The starting design is a 74-residue minibinder that lays its second strand along an exposed strand of the target, a gamma-butyrobetaine hydroxylase-like N-terminal domain-containing protein from Hyphomicrobiales.

Target: MSEIWPTELSVSPDRRTLSVTFTDGARFALPAERMRVLSPSAEVQGHGPGQKITVPGKRDVAIRAVQPTGNYAVRIAFDDGHDTGIFTWTYLRQLGEEGEALFAAYEAELAEKGLSRDPGSPGDFGFPLSPGSCR

Starting design: QHYSNGPLPFEDDDGNIVIINALGRLLEIMEEAEEKGLSIEEVKERMKKALPNVDDKKILQIYRHVRKEYKKLQ

Predicted complex (target, then binder):
């Protein structure tokens, strides 16, 4: 087990912030949106280098559950149904230290692709296709 | 008594869902307190030293939950 690990994790009352306190006294507030769009799940990171998916429409996402997994991580479930992200202690630390820069890069990717953080934006499918529709 | 560390989940008085990821160390403090007859204030101070960035209000809530877990093991 590494020397640096979280002694406390705390989900805010509105469920939109995970606070993490580490053994060295460092404490980070991680927005749910940030964790969601930077989730380590293959659903977001893809199956190889350069296959990361730029996930739109998550401005209002909330944390639904946090489940410790072994002695090295938590699984975080979000209220949009995403529950496959295993956030290791090392990755939570990285999100704490680098998260603003990583999120800024994500925002630039959204802008480049004409996508938005807002729910119901382009790429955030809002209308079901008819079952009989081609294509 | 040897206690393994692990999560202690609870909802605090402010509505946060808290996971204390140091339960074994806190249970050791409870055991020592029982053996030596430590006051509640002495126990809270030891727990505060074991948990970075914990204030007096939060340490009281943690103490209550740890005491409950300790009594289950007795």
């Amino acid at each position: 087990m590494s020397e640096i690990w979280p002694t406390e994790l705390s989900v805010s009352p509105d469920r939109r912030t995970l606070s993490v306190t580490f053994t060295d006294g460092a404490r980070f507030a991680l927005p749910a949106e940030r964790m969601r769009v930077l989730s380590p799940s293959a659903e977001v990171q893809g199956h190889g280098p350069g296959q990361k998916i730029t996930v739109p429409g998550k401005r209002d996402v909330a944390i639904r559950a946090v489940q410790p997994t072994g002695n090295y991580a938590v699984r975080i479930a979000f209220d949009d149904g995403h529950d496959t992200g295993i956030f290791t202690w090392t990755y939570l630390r990285q999100l704490g230290e680098e998260g603003e820069a990583l999120f800024a890069a994500y925002e630039a990717e959204l802008a480049e692709k004409g996508l938005s953080r807002d729910p119901g934006s382009p790429g955030d499918f809002g209308f079901p296709l008819s079952p009989g529709s081609c294509r | 008594q040897h206690y393994s560390n692990g999560p202690l989940p609870f909802e605090d008085d402010d509505g946060n869902i808290v996971i204390i990821n140091a339960l074994g160390r806190l249970l050791e403090i409870m055991e020592e307190a029982e053996e030596k007859g430590l006051s509640i204030e002495e126990v809270k101070e030891r727990m505060k030293k074991a948990l970075p960035n914990v204030d007096d209000k939060k340490i009281l809530q943690i103490y209550r939950h740890v005491r409950k877990e300790y009594k289950k093991l007795q």

Binder I17, I19 and N21 form backbone hydrogen bonds with target V11, L9 and T7, respectively. A binder loop holding P52 and N53 lies near target G25, and binder K58 forms a salt bridge with target E8. Nothing here was made or tested; all structures and binding effects are computed. Each mutant is compared with the parent sequence, the best design so far.

## Mutant 1

Binder N21, just past the strand, packs against target W5 and T7 and hydrogen-bonds to the backbones of P6 and T7. What does N21→L do?

Prediction: Computed binding goes down. The pose shifts, and leucine meets target P6, L9, P68 and W89 without those hydrogen bonds. The greasy contacts apparently cannot replace a polar anchor.

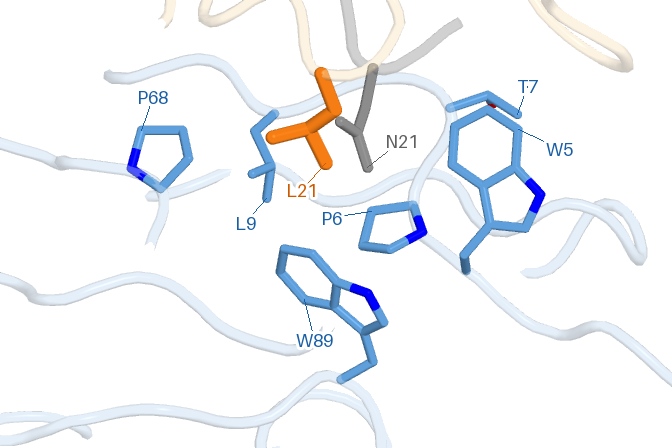
N21→L near target P6, T7 and W89, with the old side chain gray, the new one orange and target residues blue. Each close-up shows one of several predicted models, with close polar atoms joined by dashes; the text follows the consensus of the predictions, so the two can differ.

## Mutant 2

Binder I17 pairs with the backbone of target V11 and rests against R15. How does I17→L fare?

Prediction: Predicted affinity is higher, and L17 joins the parent sequence. Leucine keeps the same contacts, so they do not explain the gain, though binder K58 no longer sits near the like-charged target R27.

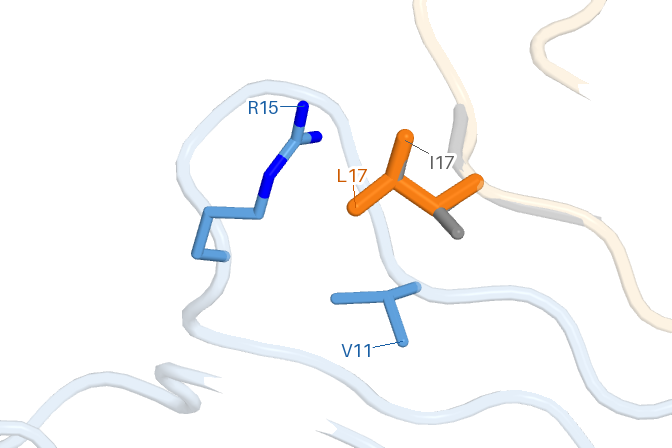
I17→L beside target V11 and R15.

## Mutant 3

Binder N21 bonds to target P6 and T7, while binder P52 lies against target T7, T23 and G25. What follows from N21→D with P52→L?

Prediction: Computed binding drops sharply, in a different pose. D21 retains only target W5, and L52 has no lasting contact. Aspartate lacks asparagine's side-chain hydrogen-bond donor, but either substitution could be responsible.

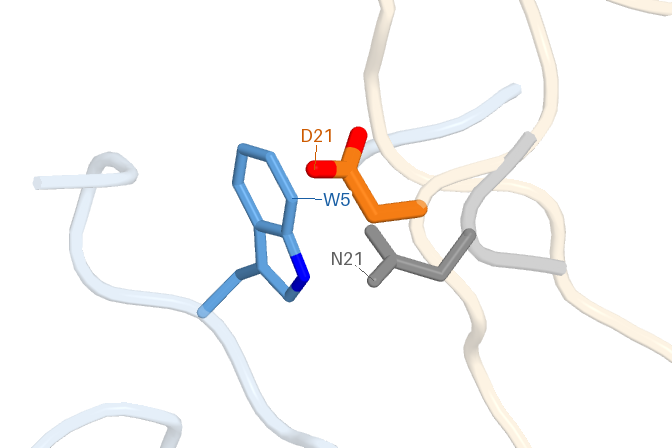
N21→D near target W5, with the old binder laid onto the new pose.

## Mutant 4

On the binder strand, L17 touches target V11 and R15, and I19 touches L9, V66 and P68. What about L17→W with I19→W?

Prediction: The pair is predicted to impair binding. Backbone pairing survives, W17 reaches target R64 and both rings pack against V11. However, position 19 loses target P68 and binder P52 leaves target T23 and G25, suggesting the added bulk unseats the binder.

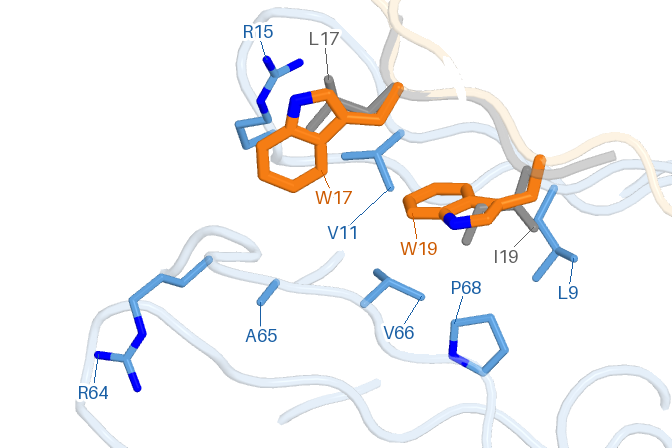
L17→W and I19→W among target V11, R15, R64, V66 and P68.

## Mutant 5

Binder V18, in mid-strand, leans on target E8. What is the effect of V18→L?

Prediction: Predicted affinity is far lower, and no reliable pose emerges. Valine's short, β-branched side chain may suit both the strand and the available space.

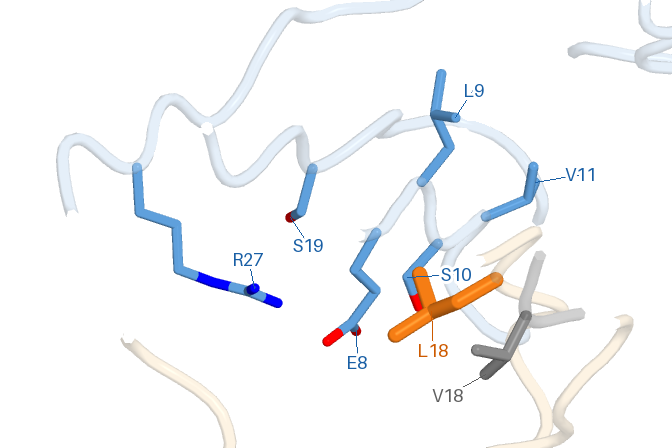
V18→L, laid onto the parent's pose, near target E8 and S10.

## Mutant 6

Binder A50, in the second helix, grazes target T7. What does A50→P do?

Prediction: Computed binding holds about level, and the parent sequence stays. Proline makes the same faint contact and is probably tolerated because the helix ends here.

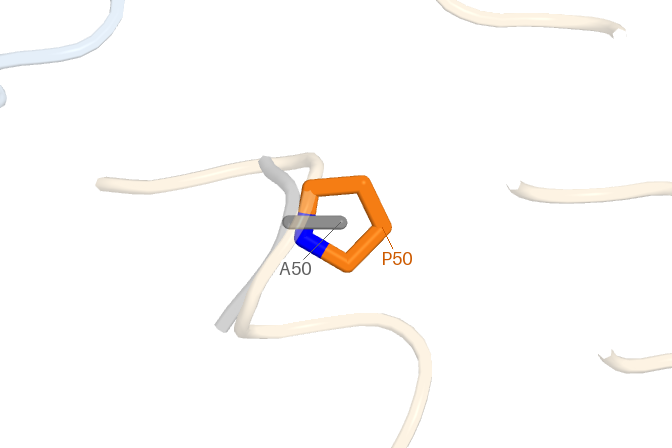
A50→P, with no target residue close enough to draw.

## Mutant 7

Binder N16, early in the strand, brushes target S10 through P13. How does N16→D fare?

Prediction: Computed binding falls steeply, leaving the placement uncertain. A negative charge beside binder D12, D13 and D14 may disturb the turn into the strand.

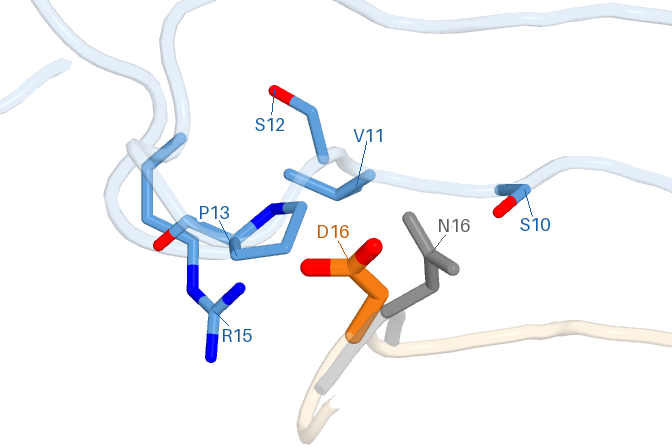
N16→D, laid onto the parent's pose, near target S10, S12 and P13.

## Mutant 8

Binder I20 packs against target E8 from the strand, and K58 forms a salt bridge with it from the third helix. What follows from I20→F with K58→E?

Prediction: Predicted affinity is much lower, with no dependable pose. Glutamate would repel target E8 and phenylalanine might crowd it; their effects cannot be separated.

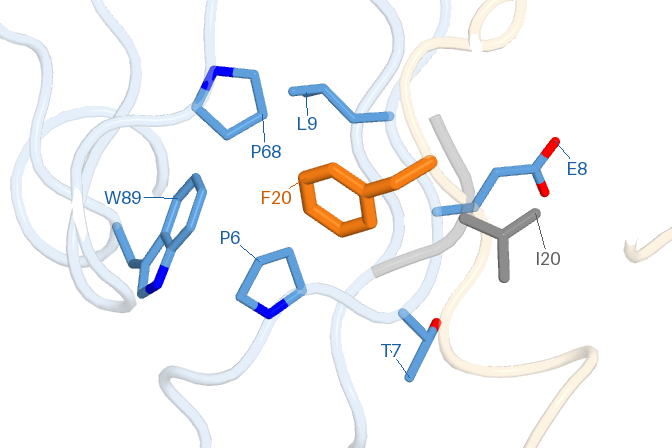
I20→F near target T7, E8 and L9.

## Mutant 9

Binder D14, in the loop before the strand, just reaches target P13. What about D14→E?

Prediction: Predicted affinity is essentially unchanged, so D14 remains. Glutamate preserves the charge and the glancing contact, as might be expected at the rim.

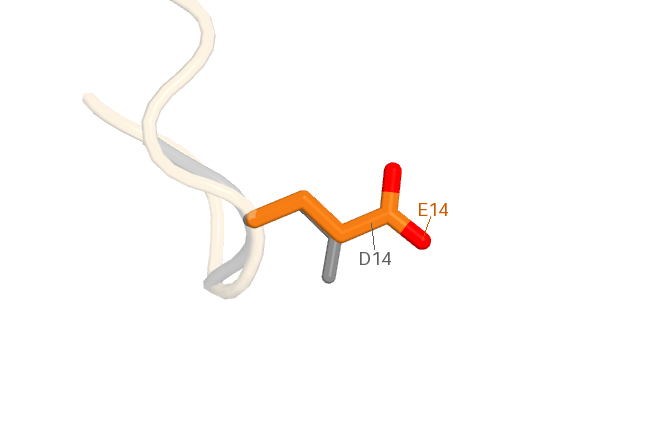
D14→E, with no target residue near enough to show.

## Mutant 10

Binder V18 touches target E8, while loop residue N53 skims target T21, G25 and R27. What does V18→I with N53→D do?

Prediction: Computed binding goes down greatly. I18 adds target S10, D53 forms a salt bridge with target R27, and binder N21 reaches target W89, but binder I19 loses target P68. The strand may sit less well, through either substitution.

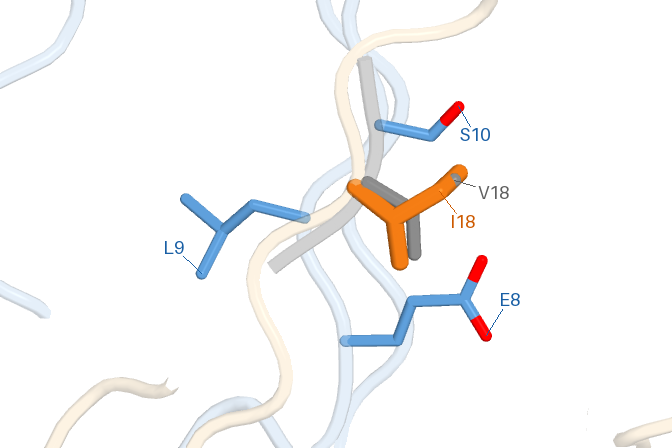
V18→I beside target E8, L9 and S10.

## Mutant 11

With binder V18 against target E8 and N53 near target G25 and R27, how does V18→H with N53→H fare?

Prediction: The pair is predicted to impair binding severely, and no trustworthy pose is found. Either ring might be too bulky, though neither is tried alone.

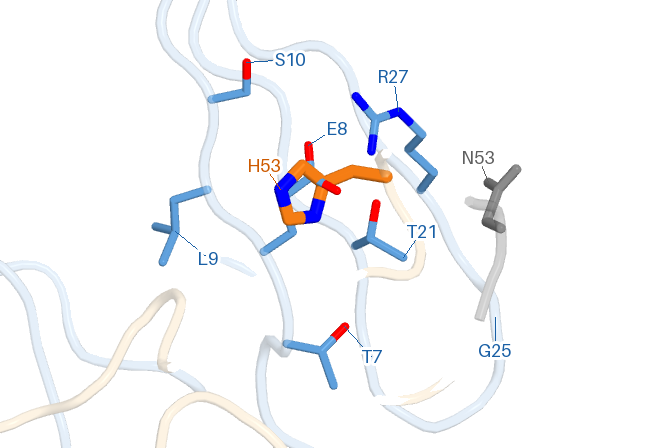
N53→H, laid onto the parent's pose, near target T21, G25 and R27.

## Mutant 12

Binder loop residues L51 and V54 lightly touch target T7 and E8, respectively. What follows from L51→N with V54→N?

Prediction: Predicted affinity is far lower. N51 still grazes target T7 and N54 hydrogen-bonds to E8, but binder L17 loses target R15 and P52 loses target T23 and G25. The hydrophobic pair may have held the loop in shape.

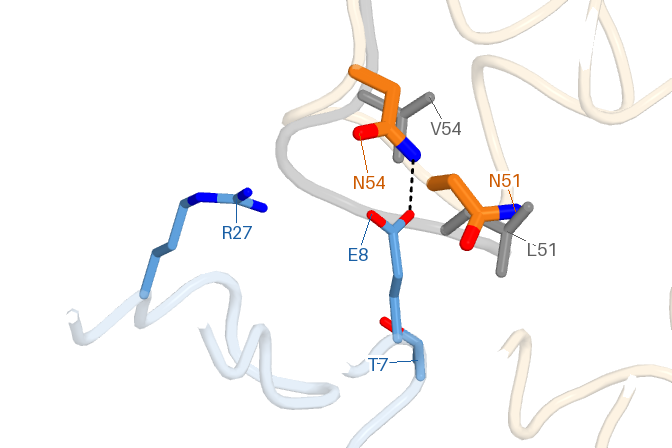
L51→N and V54→N near target T7, E8 and R27.

## Mutant 13

Binder G15 opens the strand, its backbone hydrogen-bonded to target R15, and P52 sits against target T7, T23 and G25. What about G15→L with P52→Y?

Prediction: Computed binding plunges, and the pose is unresolved. Glycine and proline both favor distinctive backbone shapes, so either replacement could distort the binder.

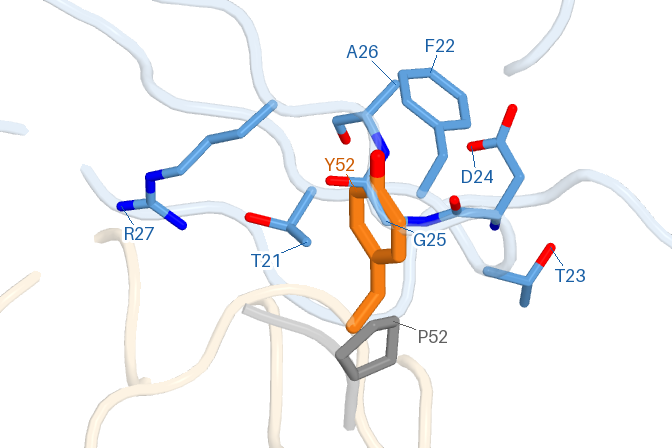
P52→Y, laid onto the parent's pose, near target T23 and G25.

## Mutant 14

Binder P52 nestles against target T7, T23 and G25. What does P52→I do alone?

Prediction: Predicted affinity is lower. Isoleucine keeps only target T23, suggesting that proline's compact, rigid ring matters more than hydrophobicity.

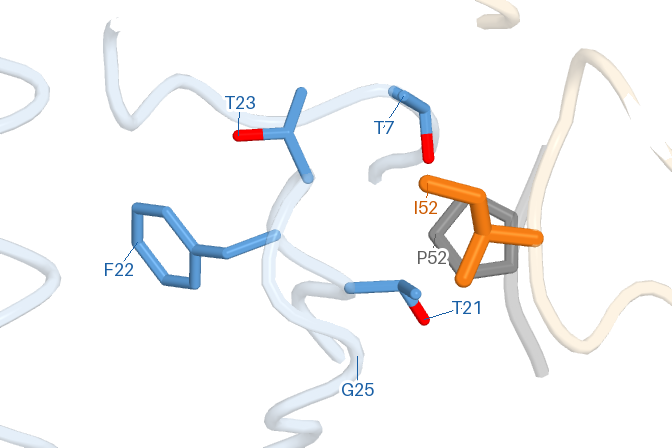
P52→I near target T7, T23 and G25.

## Mutant 15

In the binder's third helix, K58 forms a salt bridge with target E8, while L60 makes no lasting target contact. How does K58→R with L60→R fare?

Prediction: The pair is predicted to improve binding, and both enter the parent sequence. R58 keeps the salt bridge, and R60 stays off the target. Arginine may engage the carboxylate better, or the added charge may help, but neither substitution can be credited alone.

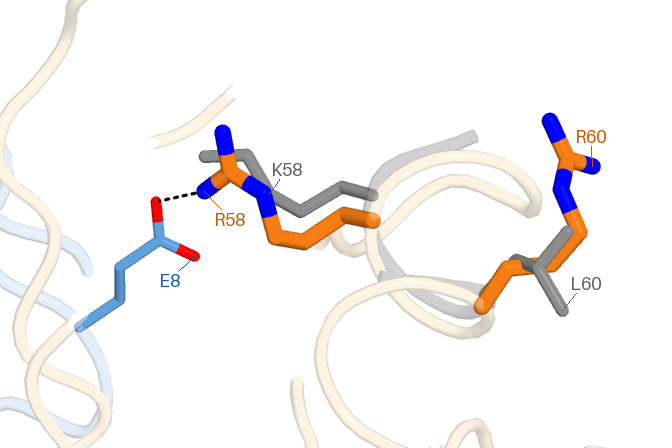
K58→R and L60→R, shown with target E8.

## Mutant 16

Binder I19 pairs with the backbone of target L9 and packs against V66 and P68. What is the effect of I19→L?

Prediction: Computed binding goes down. Leucine retains target L9 and V66 but loses P68; binder P52 also loses target T7, and N53 its hydrogen bond to target G25. Isoleucine's branching seems to fit this hydrophobic patch better.

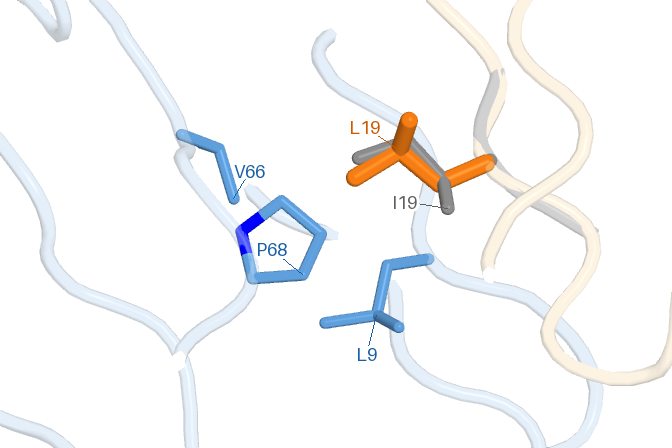
I19→L beside target L9, V66 and P68.

## Mutant 17

Binder H65, in the third helix, has no persistent target contact. What does H65→R do?

Prediction: This substitution is predicted to impair binding. Arginine also stays clear of the target, so the contacts offer no explanation.

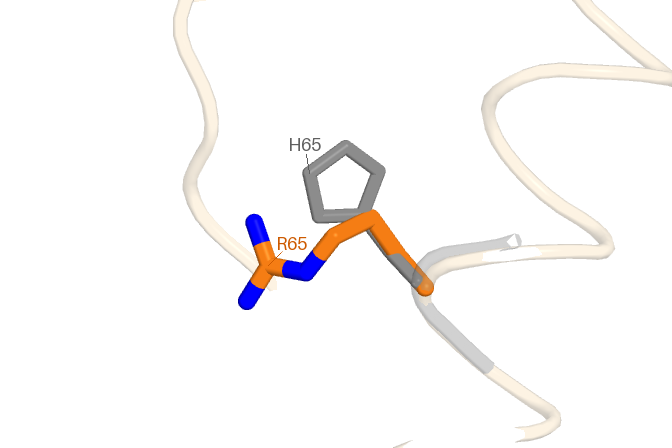
H65→R, with no target residue close enough to draw.

## Mutant 18

Binder N16 rests against target P13, and P52 against target T7 and T23. What follows from N16→R with P52→L?

Prediction: Predicted affinity is much lower. R16 spreads over target V11, S12 and P13, and binder L17 gains packing on target V11, but L52 only brushes target F22, T23 and G25. Losing proline plausibly contributes, as in mutant 14, though arginine may too.

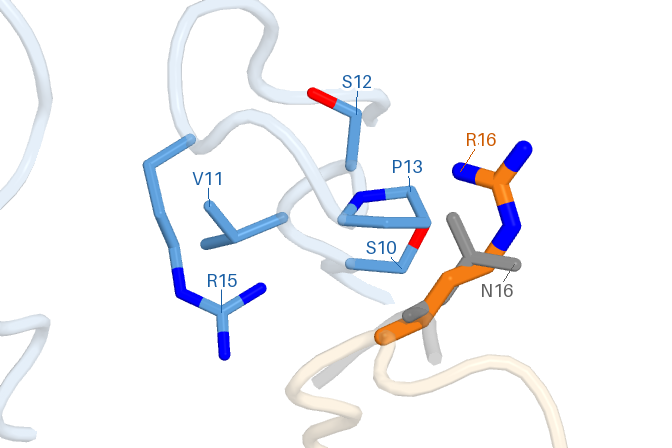
N16→R beside target V11, S12 and P13.

## Mutant 19

Binder I20, late in the strand, lies against target E8. How does I20→K fare?

Prediction: Computed binding goes down sharply, with no reliable pose. Although lysine could attract target E8, isoleucine's hydrophobic, strand-favoring side chain probably matters more.

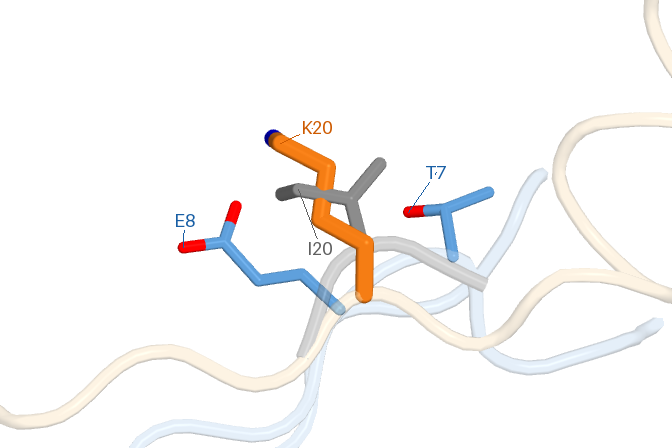
I20→K near target T7 and E8.

## What the target wants

The best design carries I17→L, K58→R and L60→R, and is predicted to bind better than the start.

Final design: QHYSNGPLPFEDDDGNLVIINALGRLLEIMEEAEEKGLSIEEVKERMKKALPNVDDKRIRQIYRHVRKEYKKLQ

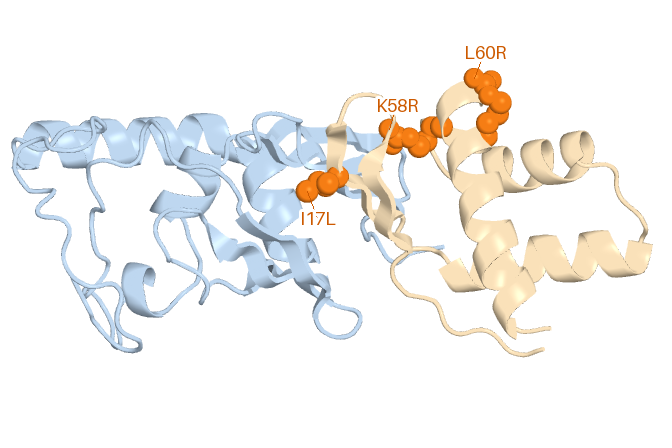
The final complex, with the target pale blue, the binder pale orange and the changed side chains as orange spheres.

The predictions favor a binder strand paired with target T7, L9 and V11, carrying medium-sized aliphatic side chains: leucine at 17, valine at 18, and isoleucine at 19 and 20. Binder I19 should reach target V66 and P68, while V18 and I20 meet target E8. Asparagine is preferred at 16 and 21, the latter bonding to the target backbone.

Beyond the strand, the predictions favor proline at binder 52 against target T7 and T23, and a positive charge at 58 for target E8, best as arginine together with R60. Binder G15, L51, N53 and V54 were changed only in pairs, but are safest kept.

The results argue against aromatic bulk on the strand, aspartate at 16, lysine at 20 and arginine at 65. A new salt bridge or extra packing does not ensure higher predicted affinity, especially when existing contacts slip.